# A nanobody against the Shewanella flagellar chaperone FliT

The starting design is a 113-residue nanobody modelled against helices of FliT, the chaperone for the flagellar protein FliD, from an unclassified Shewanella.

Target sequence: MQNIIEQLADVNNNILLVLEKIDKLIPDDEESALLVSELQTFIDQRETCLQALVIDDEFTDADFLLKQQHLTQQIMTQASKVMAECQTRIQGNKNTNRQISAYKAIESNR

Starting design: QVQLVESGGGLVQPGRSLRLSCAASGYTISYNTLAWYRQAPGKQRELVASINSQGDTMYADSVKGRFTISRDNGKNTVYLQMNSLKPEDTAVYYCNVLAADYWGQGTQVTVSS

Folding the sequences together gives this model.
Amino acid sequence: MQNIIEQLADVNNNILLVLEKIDKLIPDDEESALLVSELQTFIDQRETCLQALVIDDEFTDADFLLKQQHLTQQIMTQASKVMAECQTRIQGNKNTNRQISAYKAIESNR
Amino acid sequence: QVQLVESGGGLVQPGRSLRLSCAASGYTISYNTLAWYRQAPGKQRELVASINSQGDTMYADSVKGRFTISRDNGKNTVYLQMNSLKPEDTAVYYCNVLAADYWGQGTQVTVSS
């Protein structure tokens, strides 16, 4: 329980840091591709943490889950913005579109 | 309080090998991509190798087949094995946590006759 909450806090911070870095990056196609892949990995890690909390019968903090839902919406909004700007700079990066679609699918399963 | 400490650099002759280590403290690297960069005097920093949380690796063309990146999550450490060193590999080598932009102070590698 506490370990999952701590992991969730860490991954939330890592998502925000990587989004900020992608936004600031002067284009280097290899570094951009690595950062987009890293973002997807963190989103997957975040989903795993949230799923573990949702199925935990002893976890009853509904306010915490509502805050995570709000944060999911903020992350999705910022990720879409950053990936669209990155795609414009790199011109049509298919991987960026795939990452956005995967993130939307993860949110829909909640 | 995050620290990354590179070690293992030195002066070596062409064709020799070095193994760099990067030990992290204040940060658990298990879930992150780690990278080695290098910067020669007067040049831009360049990505040399990366290894993600699943163990997948990527290498710059200039080092493919000669360098190998690896990680030991139990020791919170990432390594760069550098074989068949060339004078062109002379640089300060930095390790980096890709997403968090954490950097070490670097370790000097000099390849000279």

Numbering runs sequentially along each chain, without an antibody scheme. In the binder's CDR1, Tyr27 and Thr33 hydrogen-bond to target Asn14 and Glu38, while Tyr31 rests against Gln45. In CDR3, Leu98 and Ala99 cover the target's greasy Leu34, Leu35, Val18 and Phe42, and Asp101 pairs with its Lys21. Framework Tyr37 hydrogen-bonds to target Glu31.

All structures here are predicted, and every verdict on binding is computed from them rather than measured. Each design alters the template, the best design so far. Changed residues are the binder's, and their partners are the target's.

## p.Tyr31Leu/p.Met58Asn

Tyr31 lies against Gln45, and CDR2's Met58 against Leu34. What do leucine and asparagine do there?

Result: The design ranks higher and becomes the template. Leu31 keeps its contact with Gln45 and adds a backbone hydrogen bond to it. Asn58 hydrogen-bonds to Glu30, which binder Leu47 now also touches. The added polar bonds may explain the gain.

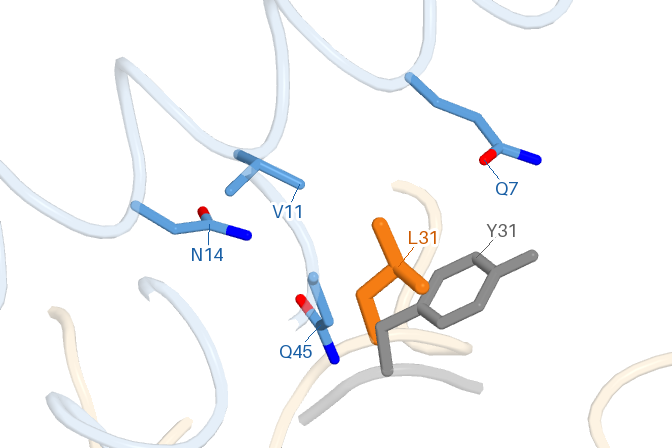
Position 31 with p.Tyr31Leu, the old side chain gray, the new one orange, and target Gln7, Val11, Asn14 and Gln45 blue. Each close-up shows one of several predicted models, with close polar atoms joined by dashes; the description keeps to bonds found in a majority of the models.

## p.Asn58Phe/p.Leu98Tyr

Asn58 bonds to Glu30, while Leu98 touches Leu34 and Leu35 and bonds through its backbone to Lys21. How do two aromatic rings fare?

Result: The pair is predicted to impair binding severely, and no reliable pose emerges. Phenylalanine cannot repeat asparagine's hydrogen bond, though either change could be responsible.

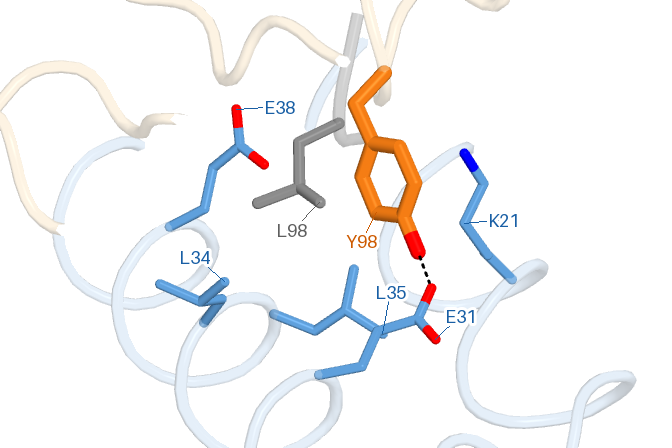
p.Leu98Tyr near target Lys21, Glu31, Leu34, Leu35 and Glu38.

## p.Gln54Tyr/p.Asp101Gln

CDR2's Gln54 has no steady partner, and Asp101 now only grazes Lys21 and Lys24. What follows from tyrosine and a neutral amide?

Result: This design ranks far lower. Tyr54 reaches Thr41, and Gln101 still brushes Lys21. The contacts do not explain so large a drop, though losing a negative charge near two lysines may contribute.

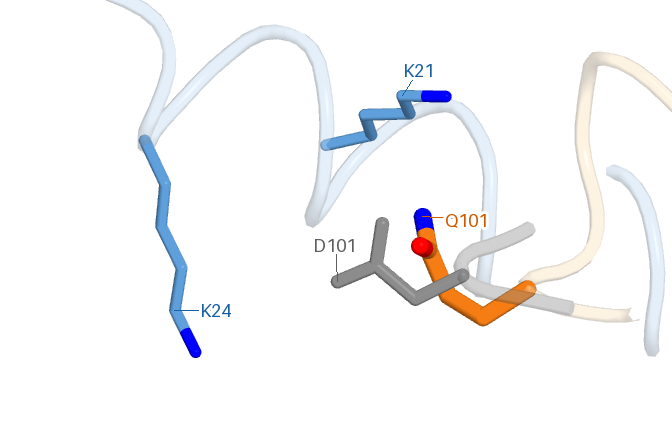
p.Asp101Gln beside target Lys21 and Lys24.

## p.Thr33Ile/p.Ser50Arg

Thr33 bonds to Glu38 through both side chain and backbone, and CDR2's Ser50 skims Leu34. What if they become isoleucine and arginine?

Result: The design is expected to be a weaker binder. Both new residues touch Leu34, Arg50 forms a salt bridge with Glu30, and binder Thr28 bonds to Asp10. However, Ile33 keeps only the backbone bond to Glu38, and Leu31 loses its bond to Gln45. These losses may outweigh the additions.

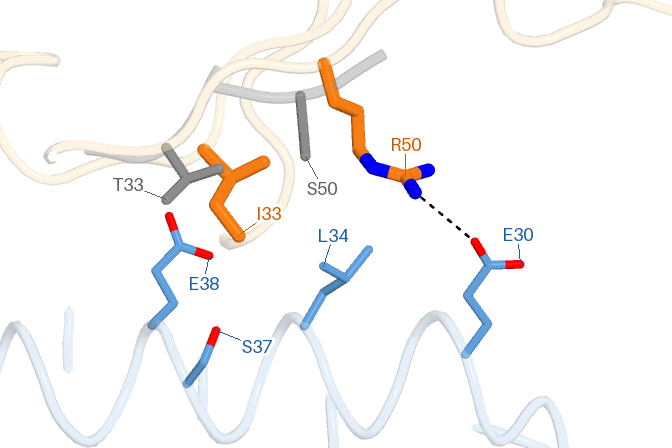
p.Thr33Ile/p.Ser50Arg with target Glu30, Leu34, Ser37 and Glu38.

## p.Ala99Lys/p.Asp101Glu

Ala99 sits against Val18 and Phe42, with Asp101 just within reach of Lys21 and Lys24. How are longer, charged side chains received?

Result: The ranking falls steeply, and the complex cannot be modelled with confidence. Lysine plausibly suits that hydrophobic patch poorly, but its effect is not separated from glutamate's.

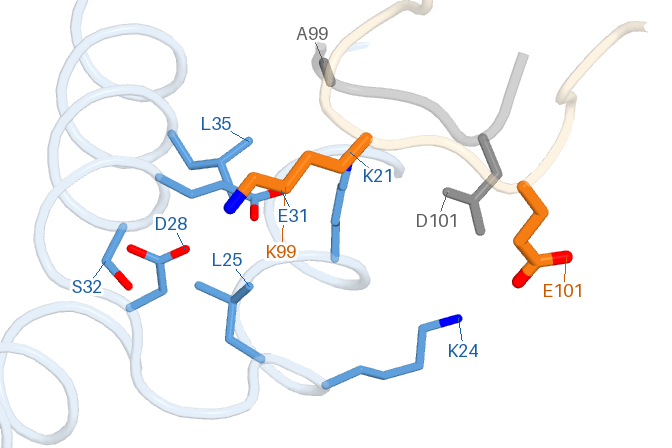
p.Ala99Lys/p.Asp101Glu laid onto the earlier design's pose, near target Lys21, Lys24, Glu31 and Leu35.

## p.Tyr27Gln/p.Thr33Asn

Tyr27 hydrogen-bonds to Asn14, and Thr33 to Glu38. What happens with amides in place of these hydroxyl-bearing residues?

Result: A much weaker binder is expected, with its placement uncertain. Amides can also hydrogen-bond, so reach and geometry may matter more than polarity alone.

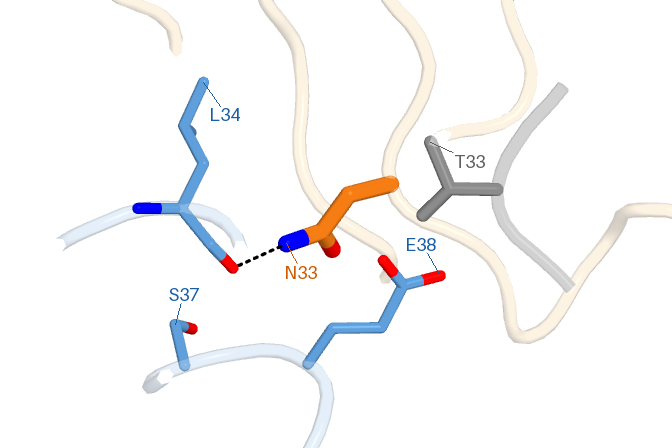
p.Thr33Asn next to target Leu34, Ser37 and Glu38.

## p.Leu31Phe/p.Leu98Val

Leu31 meets Gln45, and Leu98 meets Leu34, Leu35 and Lys21. What comes of enlarging the first and shortening the second?

Result: The design ranks far lower and has no dependable pose. Valine may fall short of the target's leucines. Bulk at 31 is a less convincing cause, since the starting design holds tyrosine there.

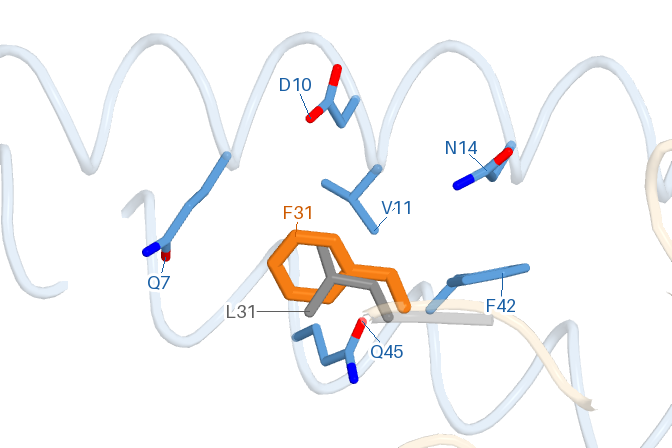
p.Leu31Phe among target Gln7, Asp10, Phe42 and Gln45.

## p.Leu31Phe/p.Leu98Phe

What if both leucines, one at Gln45 and the other at Leu34 and Leu35, become phenylalanine?

Result: These changes are predicted to impair binding greatly, leaving the docking unresolved. Phe31 is shared with the previous design, so the loss cannot be pinned on position 98.

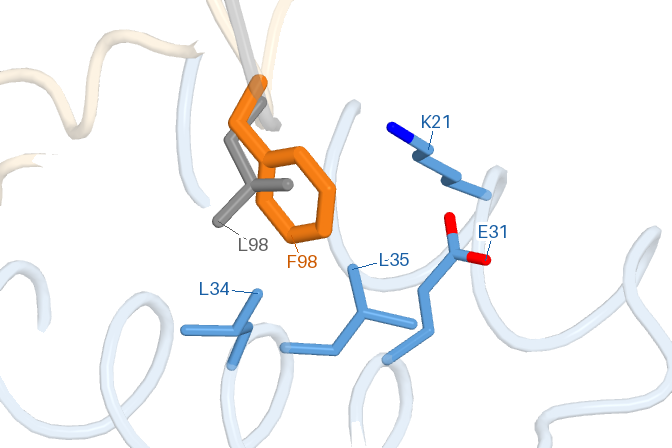
p.Leu98Phe facing target Lys21, Glu31, Leu34 and Leu35.

## p.Leu31Arg/p.Leu98Arg

How does arginine compare with leucine at these same sites, against Gln45 and against Leu34 and Leu35?

Result: The design is expected to be a stronger binder and becomes the template. Arg31 keeps its Gln45 contacts, touches Gln7 and forms a salt bridge with Asp10. Arg98 bridges to Glu31 and Glu38 while lying along Leu34. Binder Tyr27 gains a bond to Asp10 and Asn32 meets Phe42, although Thr33 loses its backbone bond and Ala99 leaves Val18. Long, positive side chains probably suit this acidic surface, but neither is tested alone.

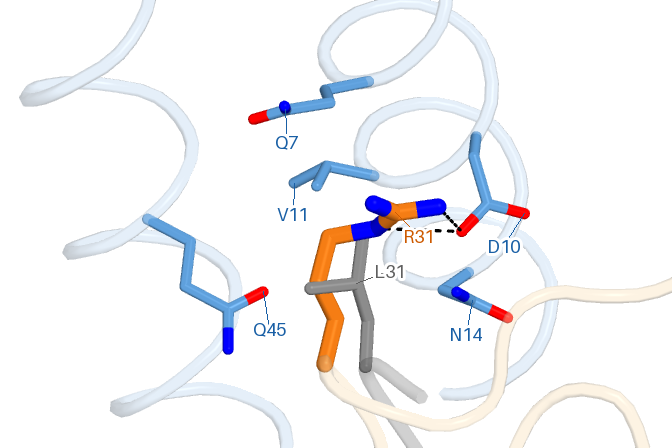
p.Leu31Arg with target Gln7, Asp10, Asn14 and Gln45.

## p.Leu34Ile/p.Ala99Val

The binder's own Leu34, in CDR1, has no steady target contact. Ala99 touches Asn14 and Phe42 and bonds through its backbone to Lys21. What do isoleucine and valine bring?

Result: The ranking is essentially unchanged, so the template stays. Ile34 also lacks a partner. Val99 touches Asn14, Val18, Glu38 and Phe42 but lacks the Lys21 bond, perhaps an even trade.

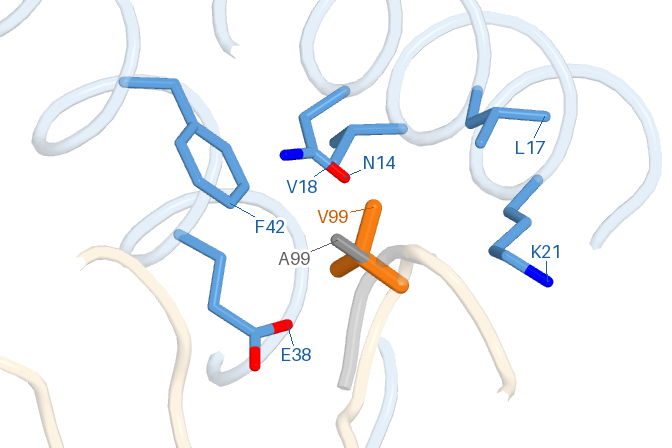
p.Ala99Val amid target Asn14, Val18, Glu38 and Phe42.

## p.Arg98Trp/p.Ala99Trp

Arg98 pairs with Glu31 and Glu38, and Ala99 lies against Asn14 and Phe42. What is the effect of adjacent tryptophans?

Result: The design drops far below the template, with no trustworthy pose. Tryptophan cannot make the salt bridges, and two large rings may crowd the loop.

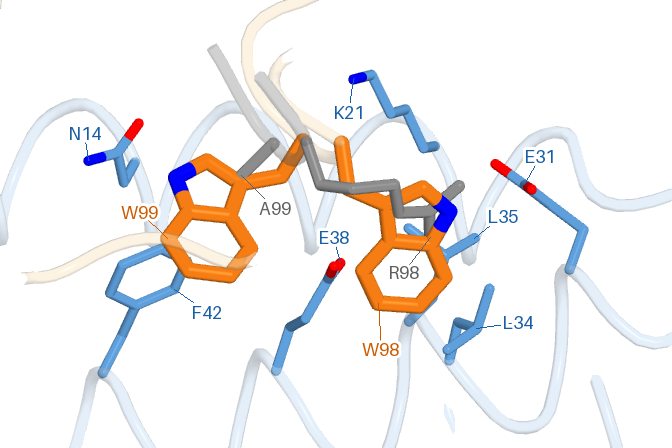
p.Arg98Trp/p.Ala99Trp laid onto the earlier design's pose, near target Glu31, Leu34, Glu38 and Phe42.

## p.Arg31Ser/p.Ala100Leu

Arg31 spans Gln7, Asp10 and Gln45, and the backbone of CDR3's Ala100 bonds to Asn14. How do serine and leucine compare?

Result: A far weaker binder is predicted, and its position is unclear. Serine lacks the reach and charge to pair with Asp10, though Leu100 may also interfere.

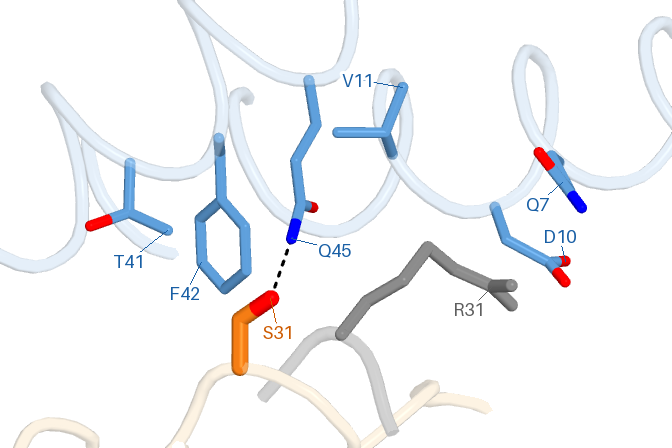
p.Arg31Ser near target Gln7, Asp10, Phe42 and Gln45.

## p.Tyr27Phe/p.Ser50Asn

Tyr27 hydrogen-bonds to Asp10 and Asn14, while Ser50 makes glancing contact with Leu34. Where do phenylalanine and asparagine leave the design?

Result: It ranks much lower, without a credible pose. Removing the tyrosine's hydrogen-bonding hydroxyl is a likely cause, but Asn50 is not ruled out.

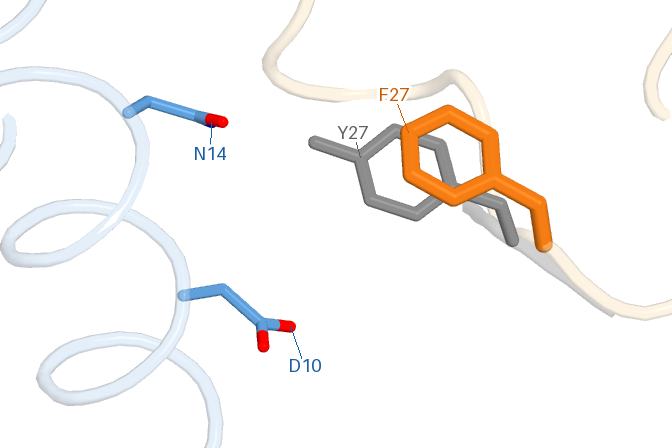
p.Tyr27Phe beside target Asp10 and Asn14.

## p.Thr33Ala/p.Asp101Ile

Thr33 leans on Glu38, and Asp101 lightly touches Lys21. What happens when both turn nonpolar?

Result: The pair is predicted to impair binding sharply, and no pose is well supported. Such modest contacts explain little, though each change removes a polar group beside a charged partner.

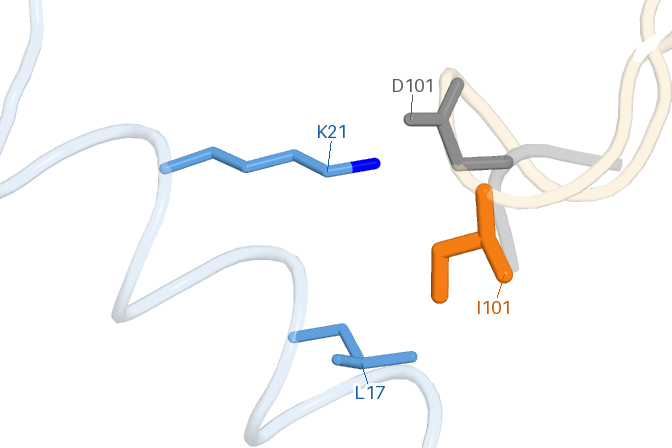
p.Asp101Ile laid onto the earlier design's pose, by target Leu17 and Lys21.

## p.Ser50Tyr/p.Ala99Val

Ser50 only brushes Leu34, and Ala99 contacts Asn14, Phe42 and Lys21. What do tyrosine and valine do together?

Result: This combination is predicted to improve binding and becomes the template. Tyr50 rests on Leu34, and Val99 fits among Asn14, Leu17, Val18, Glu38 and Phe42. Binder Asn32 gains a bond to Asn14, and Asp101 forms a salt bridge with Lys21. Fuller hydrophobic coverage probably helps. Val99 brought no gain alongside Ile34, hinting that Tyr50 or the pairing matters.

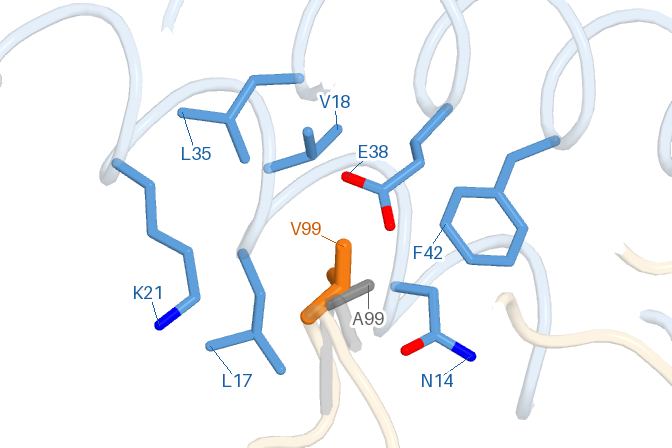
p.Ala99Val with target Asn14, Leu17, Val18, Glu38 and Phe42.

## p.Arg31Tyr/p.Arg98Leu

Arg31 pairs with Asp10, and Arg98 with Glu31 and Glu38. What if both revert to their starting residues?

Result: The design ranks far lower and cannot be placed reliably, so the template stays. The present interface appears to depend on one or both arginines.

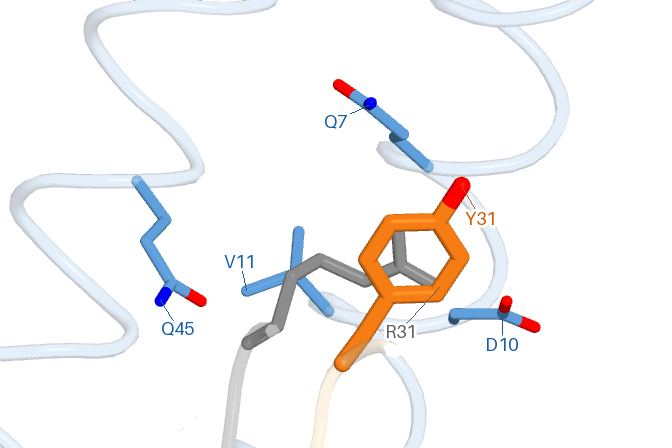
p.Arg31Tyr near target Gln7, Asp10, Val11 and Gln45.

## What FliT wants from a binder

The best design carries p.Tyr31Arg/p.Ser50Tyr/p.Met58Asn/p.Leu98Arg/p.Ala99Val. It ranks far higher than the start, and its predicted interface is confident.

Final design: QVQLVESGGGLVQPGRSLRLSCAASGYTISRNTLAWYRQAPGKQRELVAYINSQGDTNYADSVKGRFTISRDNGKNTVYLQMNSLKPEDTAVYYCNVRVADYWGQGTQVTVSS

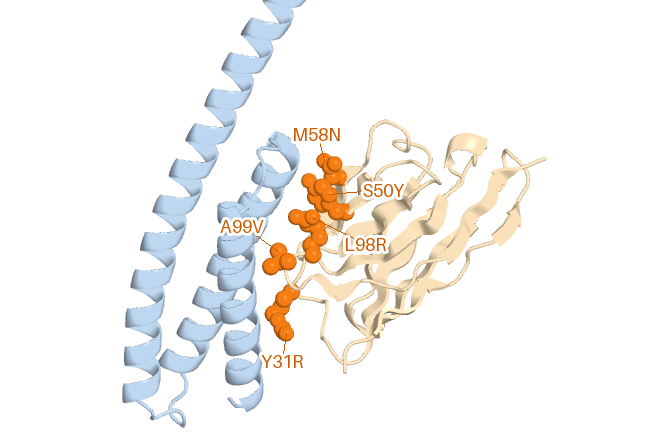
The final complex, with the target pale blue, the binder pale orange and side chains that differ from the start as orange spheres.

The predictions favor long, positive side chains at binder positions 31 and 98, pairing with target Asp10 and with Glu31 and Glu38. They favor a compact hydrophobic residue at 99 against Leu17, Val18 and Phe42, together with tyrosine at 50 over Leu34. Around these, Tyr27 bonds to Asp10 and Asn14, Asn32 and the Ala100 backbone also hold Asn14, Thr33 meets Glu38, and acidic Asp101 pairs with Lys21.

Since every change comes in a pair, the cautions are tentative. The predictions argue against aromatic residues at 98, lysine or tryptophan at 99, removing the Tyr27 hydroxyl, replacing Thr33 or Asp101, and giving up the arginines.